# Nanobody replacements against a GyrI-like protein

The target is a GyrI-like domain-containing protein from Bacillota.

Target sequence: MADKSKHVEGELNKDNLAYTIMIRQPEFVTNHFFNEIIEAVKNKKPHELLNRVKFQVIKEGKCVQMLHVGSYDNEPASFNKIHNYCKENNLTRLSKKHREIYISDFRKTEPNKLKTVLRIKVK

Starting nanobody: QVQLVESGGGLVQAGGSLRLSCAASGSISGNYDMGWYRQAPGKQRELVAAIMFTGFTIYADSVKGRFTISRDNAKNTVYLQMNSLKPGDTAVYYCNLDRVGRRSGGDYWGQGTQVTVSS

In silico complex, binder last:
């Protein structure tokens, strides 16, 4: 299912070490509102990394996803299930990238009880 | 901690074939994906093909049906068979290895091998 919600993201890695941290935003957040807040924060507490914070609407199109229950280190088993599903349904994975949606707070949840949605784009 | 060595590039006439190889060595453990990217002068690096740790393959639309990616896990080597080459396939081809999992230890790249397709 496509995710069209608004997101704020910070890019914390080099191009060859690729993940982007994103926080979903409520509908009232606009580009204008975001820019006002960023400028206020820059004036109040300047930091070079603020230039890397972006606000954008993301449309993912057709996706395959599943709920991964358990520690993050066991995610490869869930990706194996996702890939098998794609094979069985003649779906083509579009890239090496995936999205993780963290449902549990890792600070409050035992590793074997963590819940994470794993999502890849397909066609 | 991982070294990638590409081979098999060169000059070939349009319609011809080349087979690229990329051998990985060093501290290789766990699940990893491998793939090939290419970059032509003045262009951004683009994914050509990838083979995931599960065996699942990904191809760019521009190479589907002409290129085939495969891997030999015993040799930690990935191959790209490139058939029906076109002048537009001219680029430096880079091998890539990604460890799978949260907080993977990094993205590794080879130095690249030149593929030139003449008309």
């Amino acid at each position: 299912m496509a995710d069209k919600s608004k997101h704020v993201e910070g890019e914390l890695n080099k191009d060859n070490l690729a993940y982007t941290i994103m926080i979903r935003q409520p509908e009232f957040v606009t580009n204008h509102f975001f820019n006002e807040i960023i400028e206020a924060v820059k004036n109040k507490k300047p930091h070079e990394l603020l230039n890397r914070v972006k606000f954008q609407v993301i449309k993912e199109g057709k996706c395959v996803q599943m709920l991964h229950v358990g520690s993050y280190d066991n995610e490869p088993a869930s990706f194996n299930k996702i890939h098998n599903y794609c094979k069985e349904n003649n779906l083509t994975r579009l890239s090496k990238k995936h999205r993780e949606i963290y449902i549990s707070d890792f600070r409050k949840t035992e590793p074997n009880k963590l819940k994470t949605v794993l999502r890849i784009k397909v066609k | 901690q991982v070294q990638l060595v590409e081979s098999g590039g060169g000059l070939v006439q349009a319609g011809g074939s080349l087979r690229l190889s990329c051998a990985a060595s060093g501290s290789i453990s766990g699940n990893y994906d491998m793939g090939w990217y290419r970059q032509a002068p003045g262009k951004q690096r683009e994914l050509v093909a990838a083979i995931m740790f599960t065996g699942f393959t990904i191809y760019a639309d521009s190479v589907k049906g002409r290129f085939t990616i495969s891997r030999d896990n015993a040799k930690n080597t990935v191959y790209l068979q490139m058939n029906s080459l076109k002048p537009g396939d001219t680029a430096v081809y880079y091998c890539n290895l990604d460890r799978v999992g949260r907080r993977s230890g990094g993205d590794y790249w080879g130095q690249g091998t030149q593929v030139t397709v003449s008309s």

Every structure and change in binding described here is predicted by computation, not measured.

## CDR2 and CDR3 around target K96 and Y102

The first candidate is F53L+I58L+D98Y+R102K, numbered sequentially along the chain. Binder F53 rests against target P76 and F79, I58 lies along target R93, S95 and K96, and D98 forms a salt bridge with that lysine. Binder R102 touches target Y72, hydrogen-bonds to target Y102 and pairs with target E100. Put simply, the set is predicted to make the binder stick far less tightly. No reliable bound structure emerges; losing the charge pair with K96 is one plausible cause. The starting sequence remains the working design.

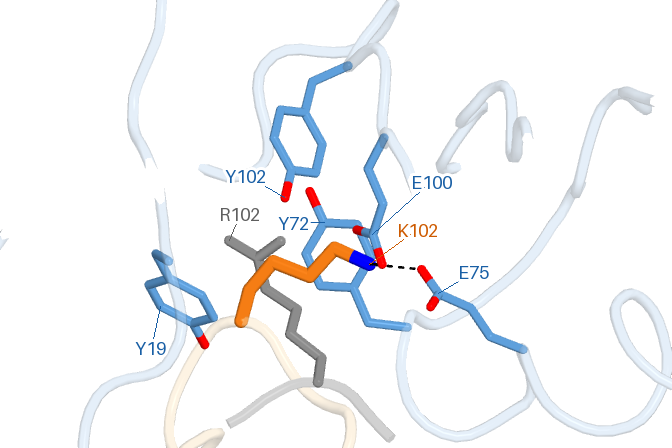
R102K near target Y72, E100 and Y102, with the old side chain gray, the new one orange and target residues blue. Dashes in these pictures mark polar contacts in a single prediction; a bond that most other predictions lack is treated as absent in the text.

R102G removes the side chain that reaches target Y72, E100 and Y102. The expected effect is that binding gets neither stronger nor weaker. Glycine only grazes target D73, so the arginine's contacts seem to bring little net benefit. The working design keeps R102.

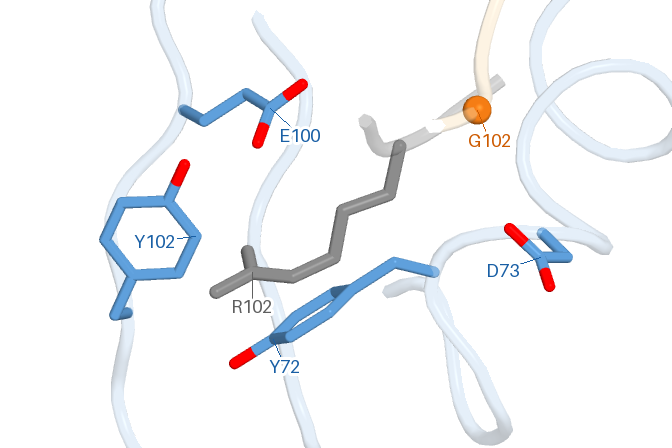
R102G with target Y72, D73, E100 and Y102.

I58A shortens the CDR2 side chain lying along target R93, S95 and K96. In this variant, the modelled interaction is weakened, and the binder's placement becomes uncertain. Isoleucine probably covers nonpolar parts of this target loop that alanine cannot reach. I58 stays.

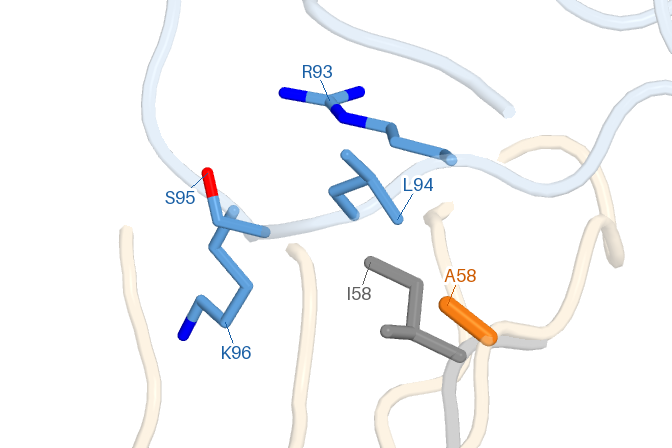
I58A beside target R93, L94, S95 and K96.

R102I puts a branched hydrocarbon in place of the arginine contacting target Y72, E100 and Y102. Predicted binding resembles that of the working design. Isoleucine finds no lasting partner, which again suggests that this position contributes little. The replacement is not kept.

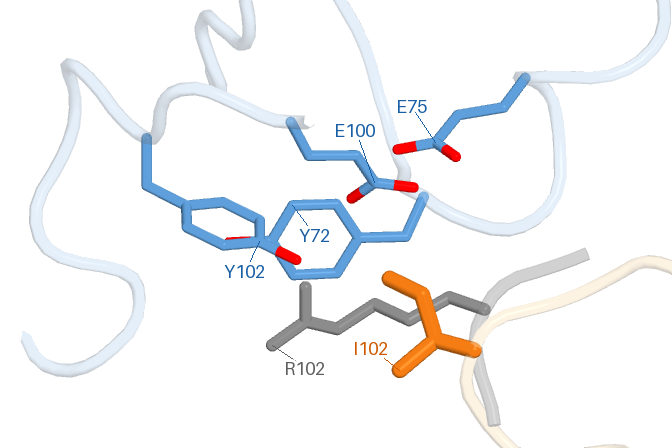
R102I with target Y72, E75, E100 and Y102.

A50Y+T54Q+F56Y alters CDR2. Binder A50 touches target K96, T54 meets target N80 and hydrogen-bonds to H83, and F56 sits against target H83, C86, K87 and R93. In short, the binder is expected to stick less tightly, and the candidate is set aside. Its contacts cannot be assigned with confidence. Every new side chain is larger, so crowding is possible, though no single replacement can be blamed.

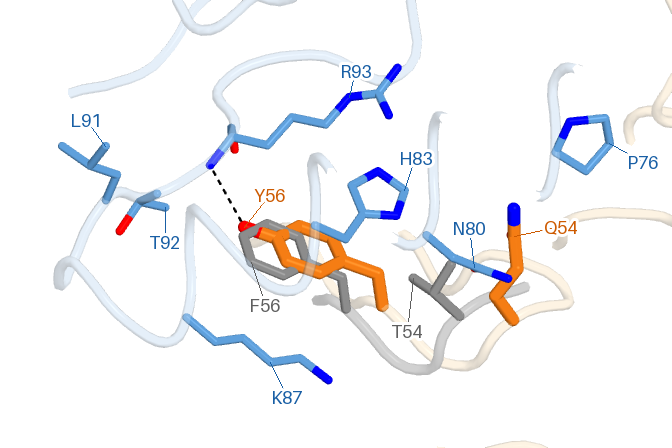
F56Y and T54Q among target N80, H83, K87 and R93.

## CDR3 beside target N16 and K96

D107S replaces a CDR3 aspartate that brushes target D15 and N16. The predicted effect is that binding gets stronger. Serine only skims target N16, so new contacts do not explain the gain; removing a negative charge near target D15 may relieve repulsion. D107S enters the working design.

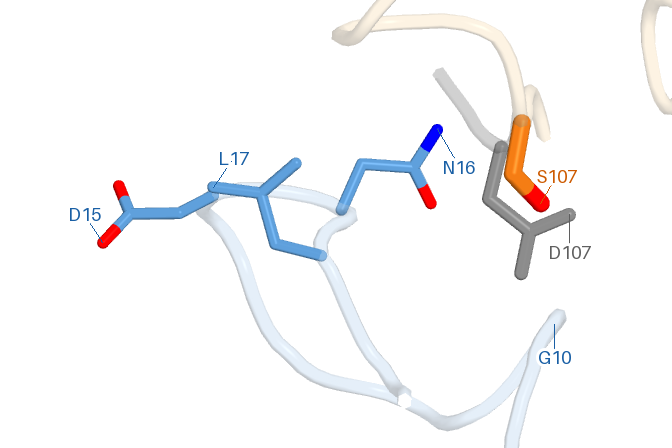
D107S near target D15, N16 and L17.

Next comes N96Y+R102K+G106S+S107D, all in CDR3. Binder N96 hydrogen-bonds to target K96, R102 contacts target Y72, E100 and Y102, and G106 and S107 lightly touch target N16. In this variant, the computed interaction is greatly weakened, with no dependable bound arrangement. A bulky tyrosine may disrupt the bond to the lysine, while the restored aspartate may undo the previous gain. None of these replacements is carried forward.

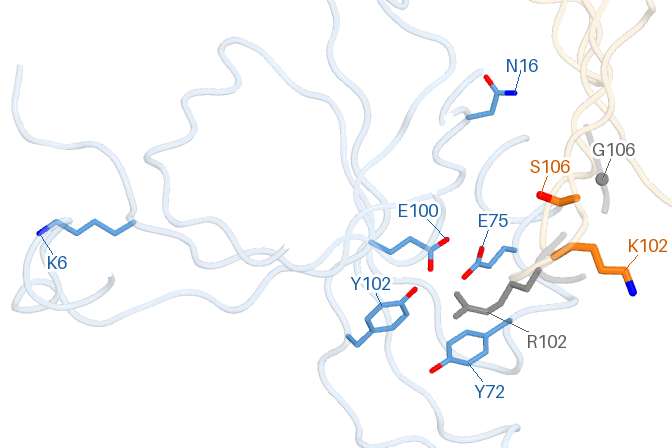
R102K and G106S with target N16, Y72, E100 and Y102.

G106M adds a long, flexible side chain where binder glycine grazes target N16. Modelled binding is similar to that of the working design. Methionine rests against N16, and backbone hydrogen bonds appear from binder G105 to target A18 and from binder S107 to target N16. These added contacts bring no evident advantage, and G106 stays.

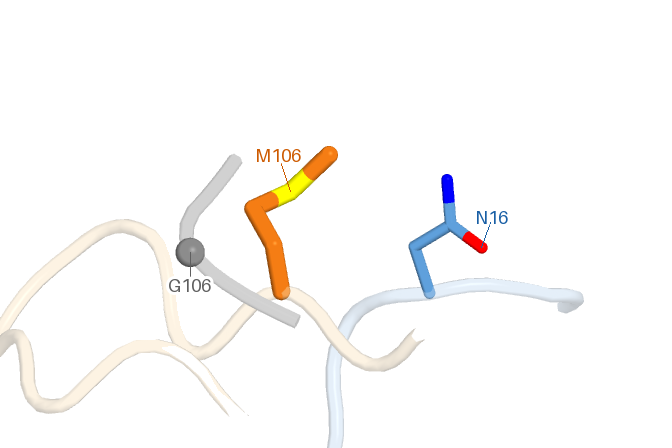
G106M beside target N16.

D98Y, now alone, replaces the CDR3 aspartate paired with target K96. Simply put, it is predicted to make the binder hold less tightly. The complex has no trustworthy geometry, but tyrosine is both neutral and bulky, so lost charge pairing, crowding or both could be responsible. D98 is retained.

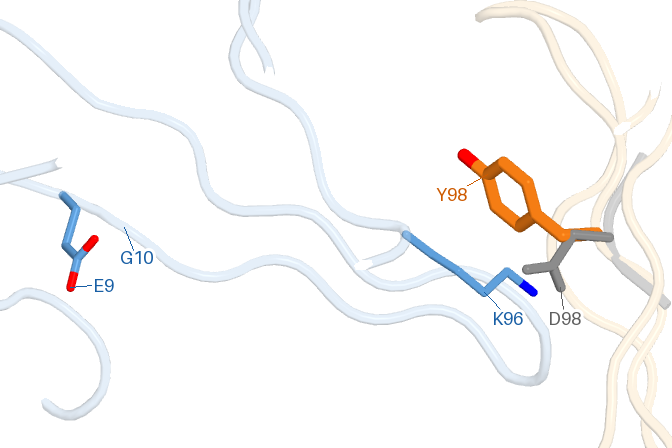
D98Y with target E9, G10 and K96.

## The CDR loops along target D73 to R93

N31D+F53H+F56Y spans CDR1 and CDR2. Binder N31 just reaches target P76, F53 lies against target P76 and F79, and F56 meets target H83, C86, K87 and R93. The expected effect is stronger binding, and all three join the working design.

Binder D31 now sits more closely against P76, while H53 preserves the ring contacts with P76 and F79. Binder Y56 keeps H83, K87 and R93, loses C86, and hydrogen-bonds to the target backbone at R93. Tyrosine may suit this spot because it adds a polar tip to an existing aromatic contact. Its contribution is not isolated, however, and it also appears in the unfavorable A50Y+T54Q+F56Y set.

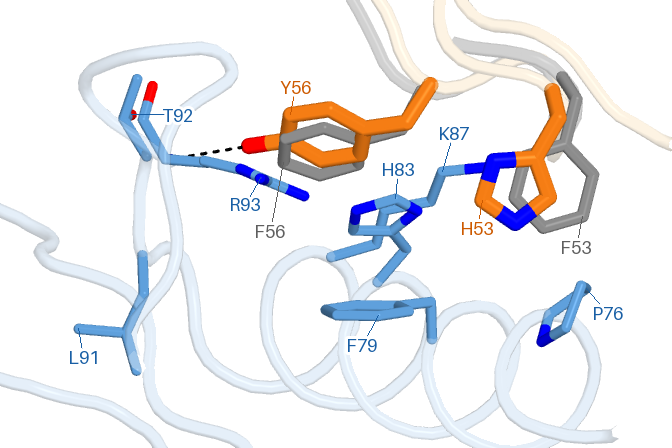
F56Y and F53H among target P76, F79, H83, K87 and R93.

R103K exchanges one positive side chain for another where CDR3 brushes target D73. In this variant, the predicted interaction is preserved. Lysine makes no persistent contact, suggesting that the arginine's light touch matters little here. The working design keeps R103.

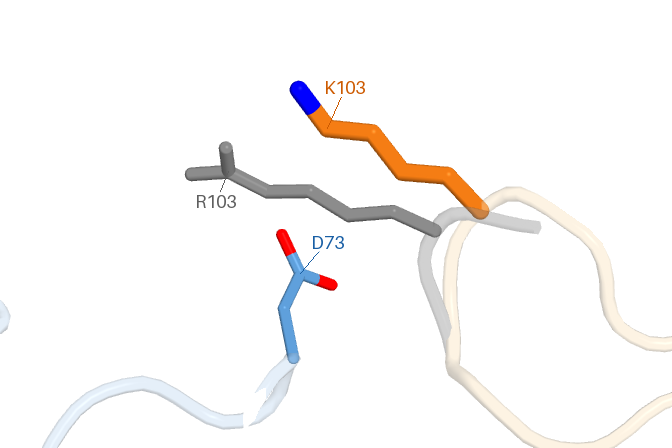
R103K near target D73.

D31N+D33R+T54P+I58F changes CDR1 and CDR2. Binder D31 rests on target P76, D33 grazes target K96, T54 contacts target N80 and H83, and I58 lies along target R93 and S95. Computed binding trails far behind that of the working design, and no convincing placement is found. Arginine could repel the target lysine, proline could distort CDR2, and phenylalanine could fit poorly in the isoleucine's space. The set is dropped.

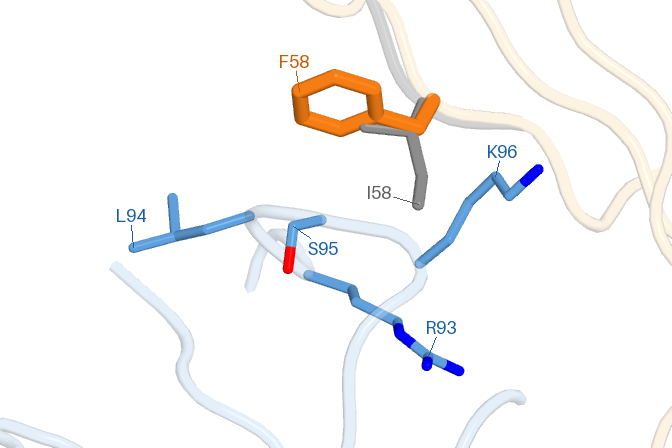
I58F, laid onto the earlier design's pose, beside target R93, S95 and K96.

D33I+A50T+T54N+R103L involves all three CDRs. Binder D33 lightly touches target K96, A50 sits against that lysine, T54 meets target N80 and bonds to H83, and R103 skims target D73. In plain terms, the binder is predicted to stick far less tightly, so the working design stands. The new contacts are uncertain. Removing a negative charge and adding bulk around K96 may contribute, as may altering the partner of H83.

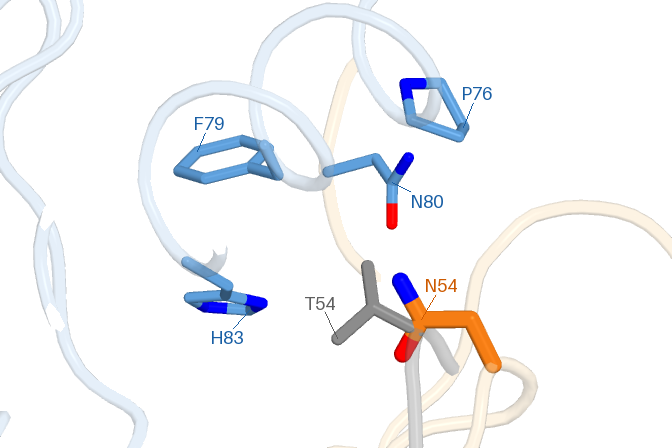
T54N, overlaid on the earlier design's pose, with target P76, F79, N80 and H83.

T54Q+Y56W+N96W enlarges binder residues that hydrogen-bond to target H83, the R93 backbone and K96, respectively. The modelled effect is that binding gets much weaker, and the candidate is discarded. No reliable structure shows why, but the larger side chains may overfill their sites and lose the geometry those bonds need.

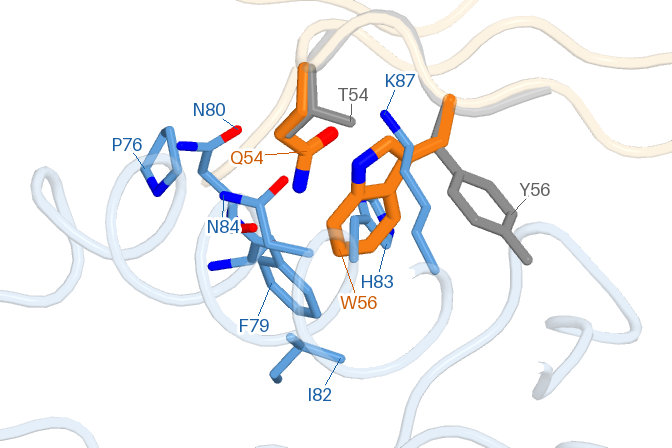
Y56W and T54Q, placed on the earlier design's pose, near target N80, H83, N84 and K87.

T54S+S104G+G105A+G106P trims a methyl group from the CDR2 residue touching target N80 and H83, and changes a CDR3 stretch that currently has no stable target contact. In this variant, the predicted interaction is strengthened, and all four replacements are carried forward.

Binder S54 keeps the hydrogen bond to H83, while binder G104, A105 and P106 graze target Y19, A18 and N16, respectively. Elsewhere, binder H53 gains a hydrogen bond to target N80, and binder R103 settles against target Y72. The smaller serine may leave room for H53 to reach N80, and proline may stiffen CDR3 in a useful shape, but these effects cannot be separated.

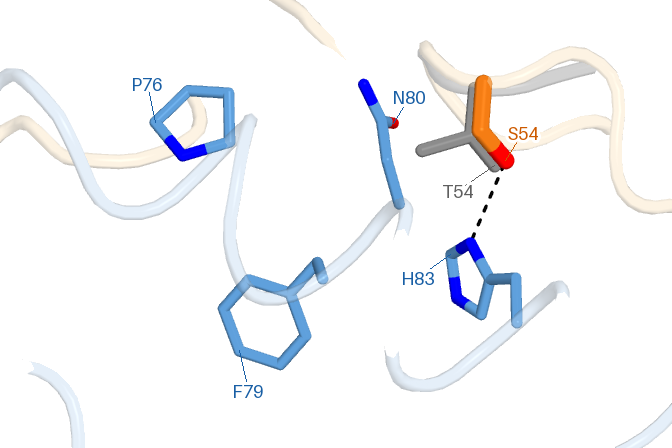
T54S with target P76, F79, N80 and H83.

## The whole interface

The best design overall carries N31D+F53H+T54S+F56Y+S104G+G105A+G106P+D107S. Its predicted binding is far better than that of the starting nanobody, and its interface is modelled with moderate confidence.

Final sequence: QVQLVESGGGLVQAGGSLRLSCAASGSISGDYDMGWYRQAPGKQRELVAAIMHSGYTIYADSVKGRFTISRDNAKNTVYLQMNSLKPGDTAVYYCNLDRVGRRGAPSYWGQGTQVTVSS

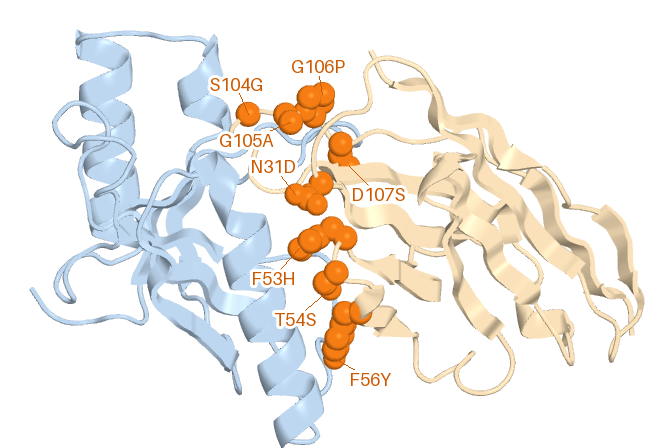
The final complex, with the target pale blue, the binder pale orange and side chains that differ from the start as orange spheres.

The predictions favor a binder that surrounds target K96 with a negative charge at position 98, a compact hydrogen-bond partner at 96, a small residue at 50 and the framework ring of Y37. Nearby, they favor isoleucine over alanine at binder position 58, against target R93 and S95. Framework D61 pairs with target K123, although no candidate tests it.

Along the target helix, the favored combination places binder D31 on target P76, H53 and V100 against target P76 and F79, and M52 between target H83 and K96. Rings that can also hydrogen-bond appear to suit binder positions 53 and 56, with a small hydroxyl side chain at 54 facing target H83. In CDR3, neutral serine is preferred to aspartate at 107, near target D15 and N16, while binder position 102 tolerates very different side chains.

The clearest things to avoid are tyrosine at binder position 98 and alanine at 58. Bulky residues at 50 or 96, an amide or proline at 54, and loss of the aspartate at 33 also look unfavorable in the predictions, though only as parts of combined replacements.